# Side-chain swaps in a minibinder against PTS sugar transporter subunit IIA

The target is PTS sugar transporter subunit IIA from Marinococcus.

Target sequence: MKFLPEEMINVQHPVSSPEEAIRAAGDLLEKEKTISSSYIQAMVEAYISQGAYFVLAPGVAVPHARPQDGALESAISFVQLEEPVVFGHSTNDPVTLVFGLSAASNDEHLHILQKLTMLLNDPSTIEHMKKAQNVEDIKKIIQRSGMKK

Starting binder: GLKEVRELQKKIDVVSKEVKELAKMPPSPERDKLVKEAEKQRLRAQQATFVEQEVLDYTPETEEMKEENKKARKELKEVKKEVHKVHRKIKKLQ

Predicted complex (target, then binder):
Amino acid sequence: MKFLPEEMINVQHPVSSPEEAIRAAGDLLEKEKTISSSYIQAMVEAYISQGAYFVLAPGVAVPHARPQDGALESAISFVQLEEPVVFGHSTNDPVTLVFGLSAASNDEHLHILQKLTMLLNDPSTIEHMKKAQNVEDIKKIIQRSGMKK
Amino acid sequence: GLKEVRELQKKIDVVSKEVKELAKMPPSPERDKLVKEAEKQRLRAQQATFVEQEVLDYTPETEEMKEENKKARKELKEVKKEVHKVHRKIKKLQ
Repeated sequence: MKFLPEEMINVQHPVSSPEEAIRAAGDLLEKEKTISSSYIQAMVEAYISQGAYFVLAPGVAVPHARPQDGALESAISFVQLEEPVVFGHSTNDPVTLVFGLSAASNDEHLHILQKLTMLLNDPSTIEHMKKAQNVEDIKKIIQRSGMKK
Repeated sequence: GLKEVRELQKKIDVVSKEVKELAKMPPSPERDKLVKEAEKQRLRAQQATFVEQEVLDYTPETEEMKEENKKARKELKEVKKEVHKVHRKIKKLQ
């Protein structure tokens, strides 16, 4: 499991669309070989066909696909967007924080999702992540939350 | 189930609007505390509804994960109560 390793964190990332935001999170997962490129395609297709169902909380999106779509390892990537993006969610837009999620099985999917929700359980954590200037700021937030490993 | 998710989402939407109106009131210790509590319970509730949707879509494979899903559903029940309490507190202050 690769839960928000430094190599999968990108801060102040410019995008011009929800699709670009999803791909940015997916590119981090693929770079670290936790997914195949077909998984990124599946995440984008899920957004196009189903809309903003993966916007978990105000300002927070969790794009993901199914294990069989090309997940190789359980992982969470993170992209803080330079500018907020409207995904089309009724109450949680606009999105600033994008967490790409991959898992190789249903149990791993549910487990890593639980871990992510524990991290994001405090509104101050979300606000600090939105204001982060660099990767070190994100690392400190994760460390203070007690989500080590 | 899906019915519980829809019902809680409706309550979340109501509280979200009420918090926006509450934020327009003159600042006070009572108002500031309630805004913070309401946003905390709204976030908690939104996450609980999201988790329930995922539990419905991703069948657990082990007894360990089935037990974790039971905890998530207990959290859903608890946060429904907390959202109701916050709603009542907002109405009393207004």

All structures and effects on binding described here were predicted computationally, and none was measured.

## H to D at position 84

Swapping H to D at position 84 left the modelled interface about the same. Neither side chain kept up a contact with the target from this spot on the binder's third helix. The starting design remained the running best.

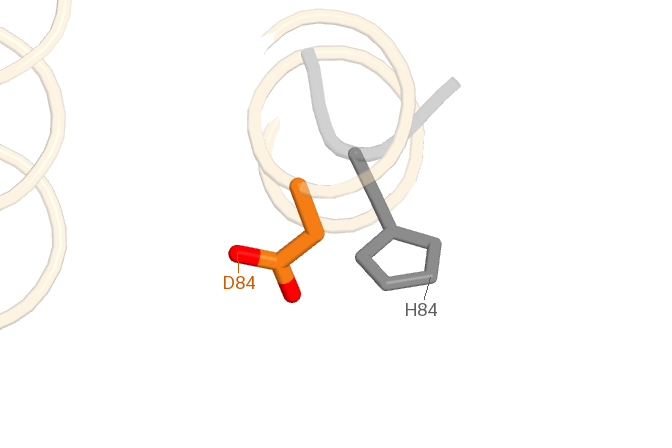
H to D at position 84, with the old side chain gray, the new one orange and no target residue near enough to appear in blue. These views use one predicted model apiece and draw its polar contacts as dashes; the text follows the consensus of the predictions, so the two can differ.

## F to H at position 50

With F to H at position 50, the modelled interface deteriorated sharply, and the swap was dropped. F50, on the second helix, had rested against the target's F54, L56 and L113. Histidine kept the leucines but traded F54 for Y53, while the binder's L43 slid from target D122, P123 and I126 toward A57. A smaller, more polar ring probably suited this hydrophobic patch poorly.

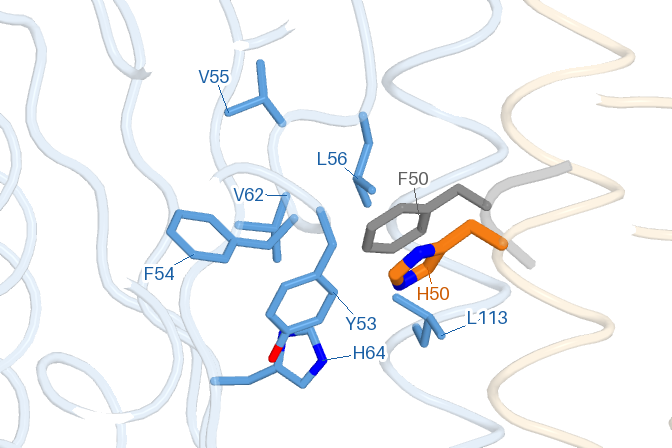
F to H at position 50, with target Y53, F54, L56 and L113.

## E to A at position 39

The swap of E to A at position 39 improved the modelled interface and became the running best. Both residues only grazed the target's P123, so direct contacts explained little. Removing a negative charge in the neighbourhood of target D122 may have helped. Farther along the second helix, the backbone of binder D57 gained a hydrogen bond to target R66.

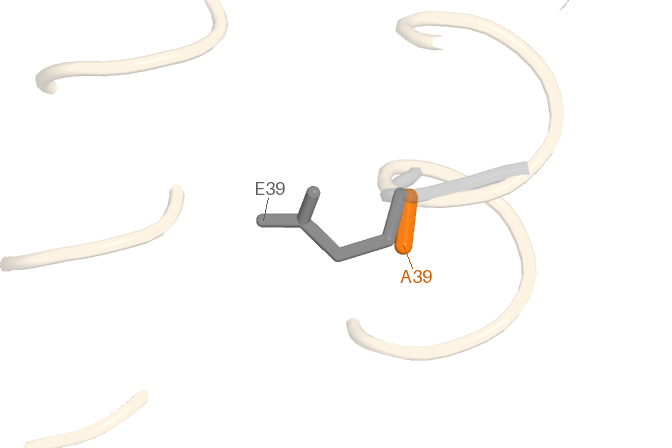
E to A at position 39, with no target residue close enough to draw.

## V to I at position 83 and K to E at position 89

This variant paired V to I at position 83 with K to E at position 89, and the modelled interface improved. Neither third-helix position held a steady target contact before or after. Elsewhere, binder S16 met target T91, and binder D57 formed a salt bridge with target R66. The benefit was presumably indirect and could not be assigned to either swap. Both were carried forward.

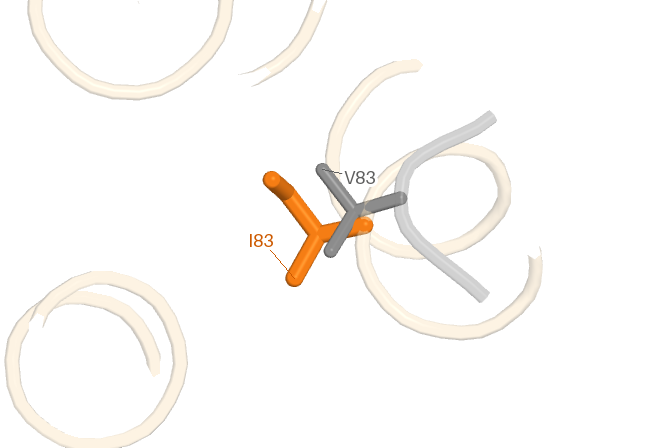
V to I at position 83, with no target residue within drawing range.

## Q to G at position 46

Changing Q to G at position 46 improved the modelled interface, giving a new running best. Q46 had hydrogen-bonded to the target's N92, whereas glycine merely brushed L56. The binder's D13, S16 and R42 also let go of target T91.

In exchange, binder K40 gained a salt bridge to target D122 and contact with P123, and binder R44 hydrogen-bonded to the backbone of target N121. Glycine usually costs helix stability, but removing the side chain may have let this helix settle more comfortably against the target.

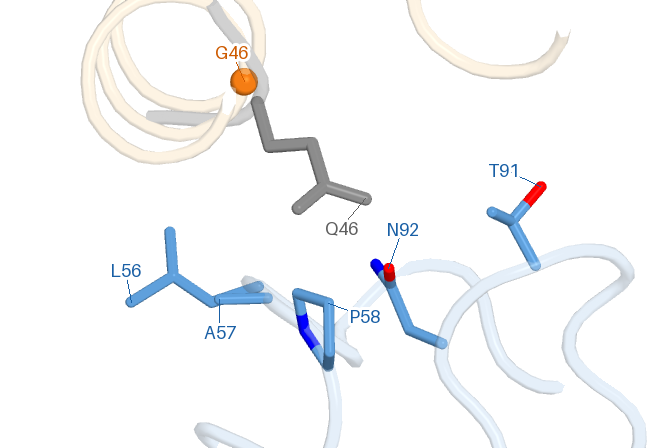
Q to G at position 46, with target L56, P58, T91 and N92.

## R to S at position 44, F to V at position 50 and H to S at position 87

When R to S at position 44, F to V at position 50 and H to S at position 87 came together, the modelled interface deteriorated severely. The binder could no longer be placed reliably, and the variant was discarded. Previously, R44 had bonded to the backbone of target N121, F50 had covered the hydrophobic patch, and H87 had touched target P58 and T91. Each replacement was smaller, so support may have been lost at several sites.

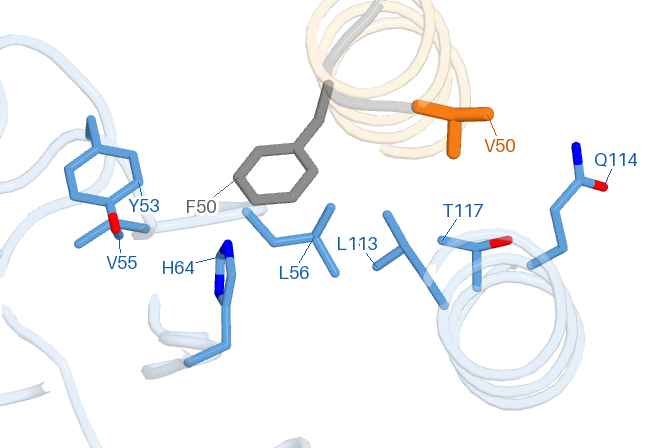
F to V at position 50, with the variant laid onto the earlier pose near target L56, H64 and L113.

## L to F at position 43

The swap of L to F at position 43 made the modelled interface deteriorate and was not kept. Leucine had lain against the target's N121, D122, P123 and I126. Phenylalanine left D122 and reached A57 and P58. Binder V51 gained target T117, but the K40 salt bridge disappeared, as did the contacts of binder R42 with target P58 and binder Q47 with target L56. The bulkier ring probably disturbed the seating of its neighbours.

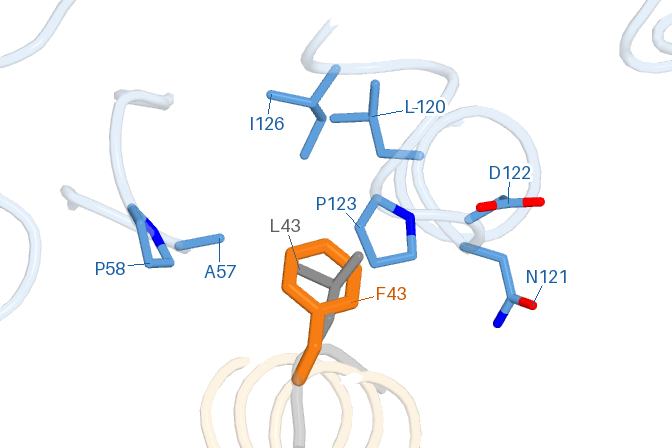
L to F at position 43, with target A57, P58, D122, P123 and I126.

## L to Y at position 43 and F to L at position 50

Combining L to Y at position 43 with F to L at position 50 caused a steep deterioration of the modelled interface, so the running best stood. No dependable binding arrangement emerged. Tyrosine may have crowded the site by target P123 and I126, and leucine may have underfilled the patch at F54, L56 and L113, but their effects could not be separated.

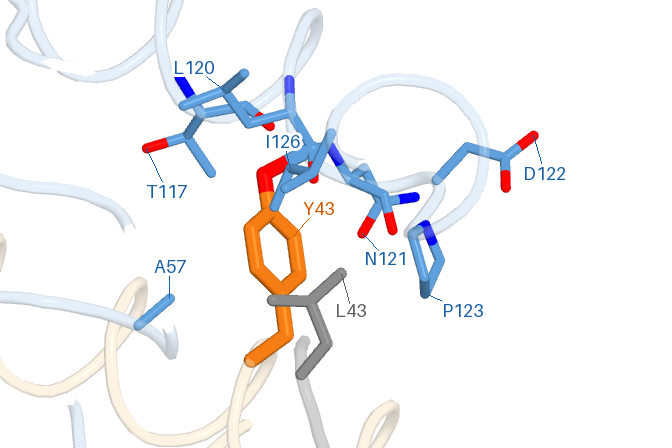
L to Y at position 43, with target L120, D122, P123 and I126.

## E to K at position 54, V to R at position 55 and H to I at position 84

After E to K at position 54, V to R at position 55 and H to I at position 84, the modelled interface deteriorated greatly, and none was retained. E54 had hydrogen-bonded to the target's H64 and H109; lysine kept only the H64 bond. R55 touched target L110, as valine had. H84 by now hydrogen-bonded to target T91, which isoleucine could only lean against. The K40 salt bridge also went.

Adding positive charge near the histidines was a plausible problem, since a carboxylate tends to partner them better, though any of the swaps could have contributed.

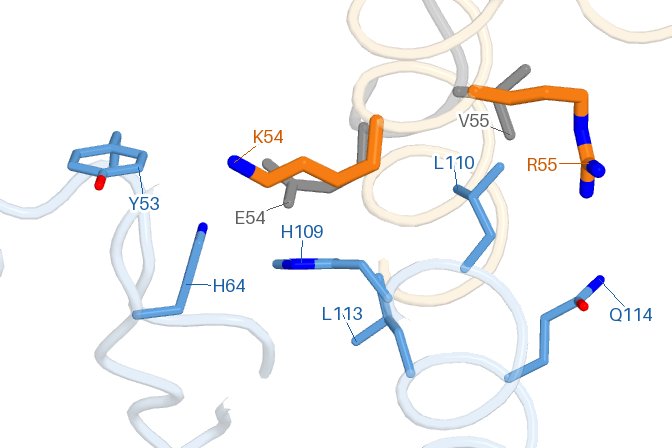
E to K at position 54 and V to R at position 55, with target H64, H109, L110 and L113.

## A to E at position 39, D to E at position 57 and M to N at position 65

The next variant carried A to E at position 39, D to E at position 57 and M to N at position 65, and the modelled interface deteriorated markedly. Neither glutamate held on to the target, where A39 had grazed P123 and D57 had grazed R66. N65 hydrogen-bonded to target D107, whereas methionine had made no lasting contact.

The binder shifted, with its D13 bonding to target S90 and T91 while its K40 and L43 left target D122. Restoring E39 may have undone the earlier gain. The running best stayed.

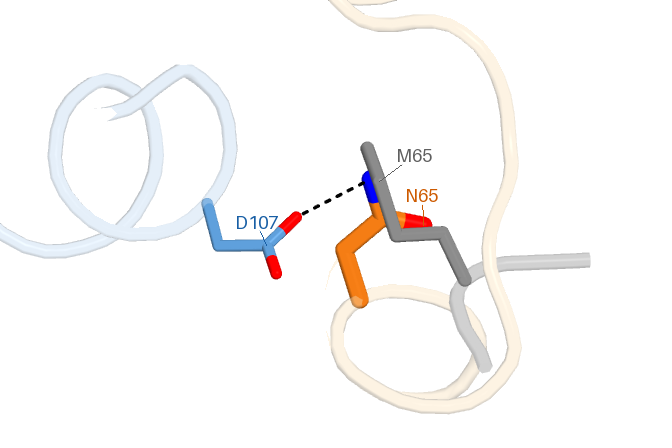
M to N at position 65 beside target D107, with the old binder laid onto the new pose.

## H to F at position 84

With H to F at position 84, the modelled interface deteriorated, so histidine stayed. Phenylalanine touched the target's S90 and T91 but could not replace the hydrogen bond to T91. The K40 salt bridge was lost too, and binder H87 left target P58. This hydroxyl-bearing loop seemed to prefer a polar partner.

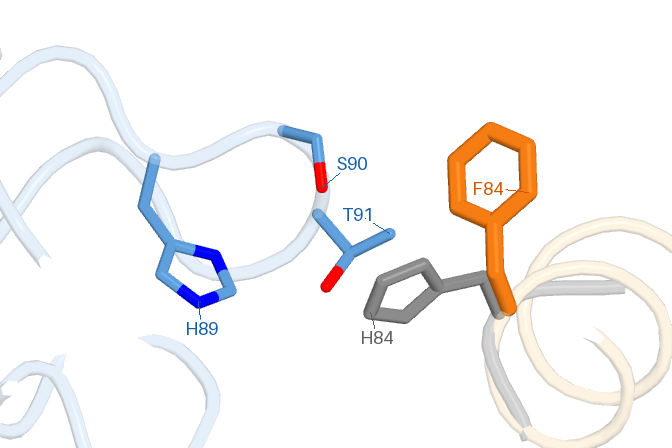
H to F at position 84, with target H89, S90 and T91.

## F to S at position 50

Swapping F to S at position 50 brought a drastic deterioration of the modelled interface and was rejected. The prediction no longer settled on a trustworthy placement. Serine is small and polar, and would have left the target's F54, L56 and L113 poorly covered. As a lone swap, it showed how heavily the design depended on this position.

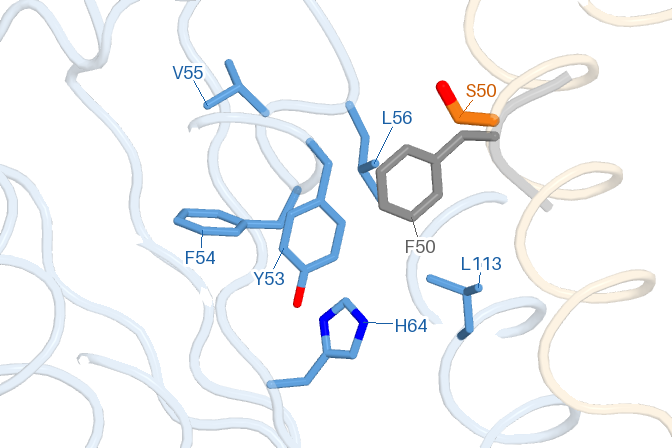
F to S at position 50, with target F54, L56 and L113.

## R to Y at position 42, G to P at position 46 and E to D at position 54

Under R to Y at position 42, G to P at position 46 and E to D at position 54, the modelled interface deteriorated badly. The binder's placement became uncertain, and the variant was set aside. R42 had touched target P58, and G46 had sat near L56. Proline could have kinked the helix, while aspartate might have been too short to reach target H64 and H109 as E54 had. No single cause was established.

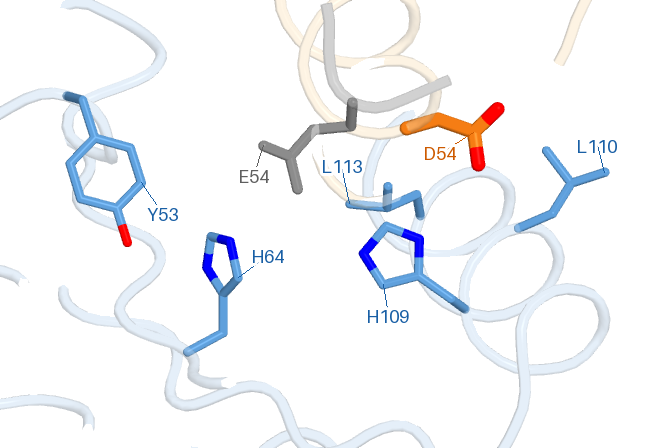
E to D at position 54, with target H64, H109 and L113.

## R to H at position 42, Q to L at position 47 and H to D at position 84

Together, R to H at position 42, Q to L at position 47 and H to D at position 84 improved the modelled interface and made the new running best. H42 gave up arginine's contact with target P58. L47 lost glutamine's hydrogen bond to the backbone of target L120 but nestled against L56, T117 and L120, a largely nonpolar setting. Binder V51 also reached T117.

D84 kept the hydrogen bond to target T91 and added one to S90. That swap had made no difference in the starting design, where position 84 was not engaged. Better hydrophobic contact and better hydrogen bonding were both plausible, but the credit belonged to the set.

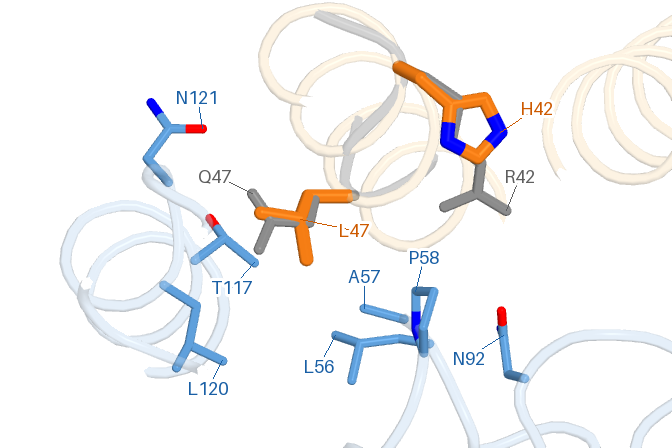
Q to L at position 47 and R to H at position 42, with target L56, P58, T117 and L120.

## K to N at position 40

Changing K to N at position 40 left the modelled interface essentially unchanged, and lysine was retained. Asparagine still touched the target's P123 but lost the salt bridge to D122, while binder L47 gained target N121. The bridge therefore looked dispensable here, and its loss alone may not have explained the earlier setbacks.

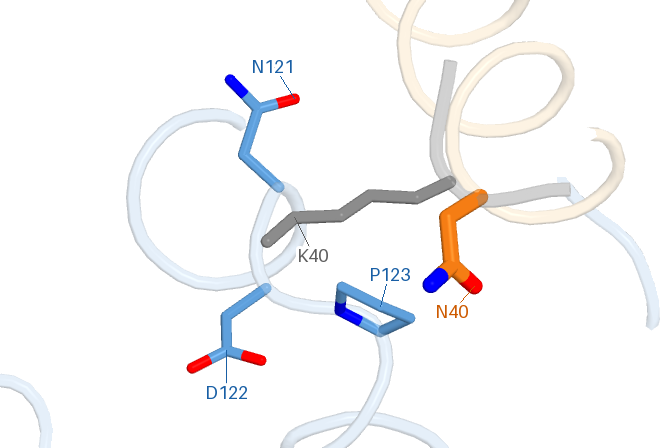
K to N at position 40, with target N121, D122 and P123.

## F to Y at position 50, V to L at position 51 and H to F at position 87

With F to Y at position 50, V to L at position 51 and H to F at position 87, the modelled interface held roughly level. Tyrosine preserved the contacts with target F54, L56 and L113, suggesting that a six-membered aromatic ring was what suited the patch. L51 kept target L113 and Q114 but lost T117. F87 stayed against target P58 and T91 without histidine's hydrogen bond to the T91 backbone. The running best was unchanged.

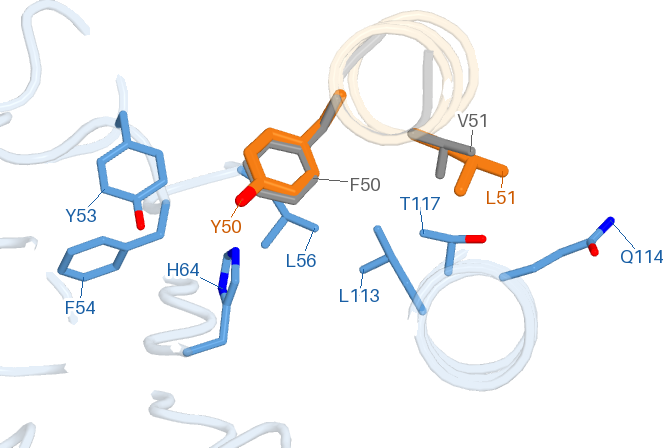
F to Y at position 50 and V to L at position 51, with target F54, L56, L113, Q114 and T117.

## V to I at position 51, Y to F at position 58 and R to K at position 88

Making V to I at position 51, Y to F at position 58 and R to K at position 88 had little effect on the modelled interface, and none was adopted. I51 matched valine's contacts, and K88 rested on target T91, which arginine had only skimmed. F58 lost the hydrogen bond to the backbone of target A65 but still lay against R66, N106, H109 and L110. The ring probably mattered more than its hydroxyl.

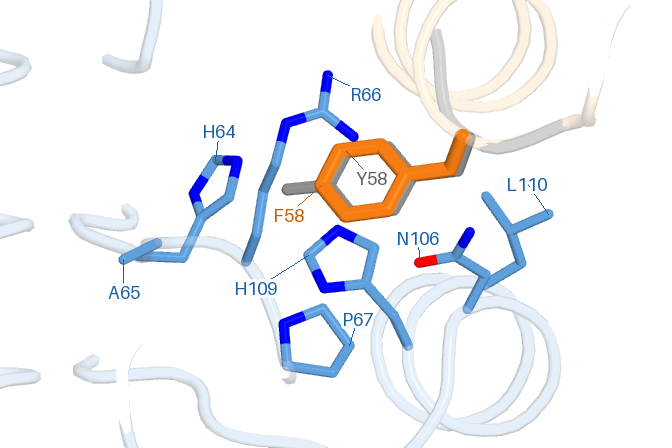
Y to F at position 58, with target A65, R66, N106, H109 and L110.

## R to Q at position 44

The swap of R to Q at position 44 left the modelled interface much as it was, so arginine stayed. Glutamine also lay against the target's N121 and hydrogen-bonded to its backbone. A long hydrogen-bond donor apparently sufficed without a positive charge.

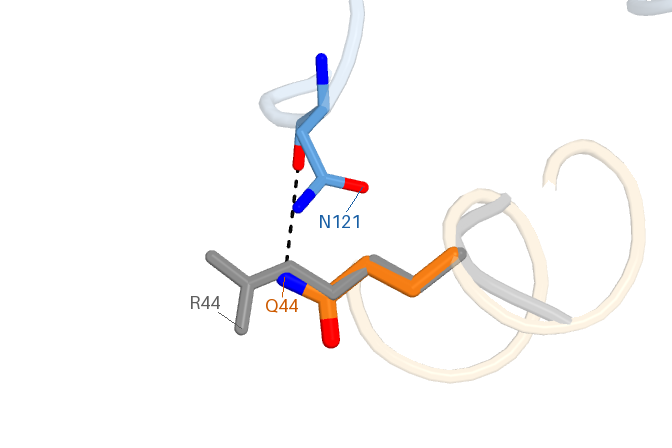
R to Q at position 44, with target N121.

## The overall best and what the target wants

The best design carried A39, H42, G46, L47, I83, D84 and E89. Its modelled interface was greatly improved over the start and was predicted with confidence.

Final binder: GLKEVRELQKKIDVVSKEVKELAKMPPSPERDKLVKEAAKQHLRAGLATFVEQEVLDYTPETEEMKEENKKARKELKEVKKEIDKVHREIKKLQ

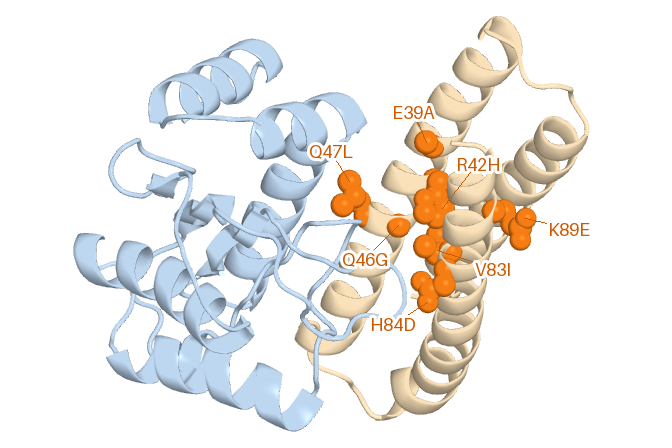
The final complex, with the target pale blue, the binder pale orange and the changed side chains as orange spheres.

The predictions favor a largely hydrophobic face on the binder's second helix. Position 50 needs an aromatic ring against target F54, L56 and L113: phenylalanine, or tyrosine, which was tolerated alongside other swaps. Leucine suits position 43 by target P123 and I126, and appears to suit position 47 by target L56 and L120. Aliphatic residues fit position 51, and an aromatic ring fits position 58 against target R66, H109 and L110. Alanine at 39 and glycine at 46 were each preferred to the larger originals.

Among polar contacts, the predictions favor keeping E54 opposite target H64 and H109, although it was never changed alone, and a hydrogen-bonding side chain at 84 for target S90 and T91. Position 44 can use arginine or glutamine for target N121, and the charge at 40 appears optional.

The clearest swaps to avoid, by prediction, are histidine or serine at 50 and phenylalanine at 43 or 84. Valine or leucine at 50, tyrosine at 43, proline at 46, and lysine or aspartate at 54 are also suspect, though they appeared only in combinations.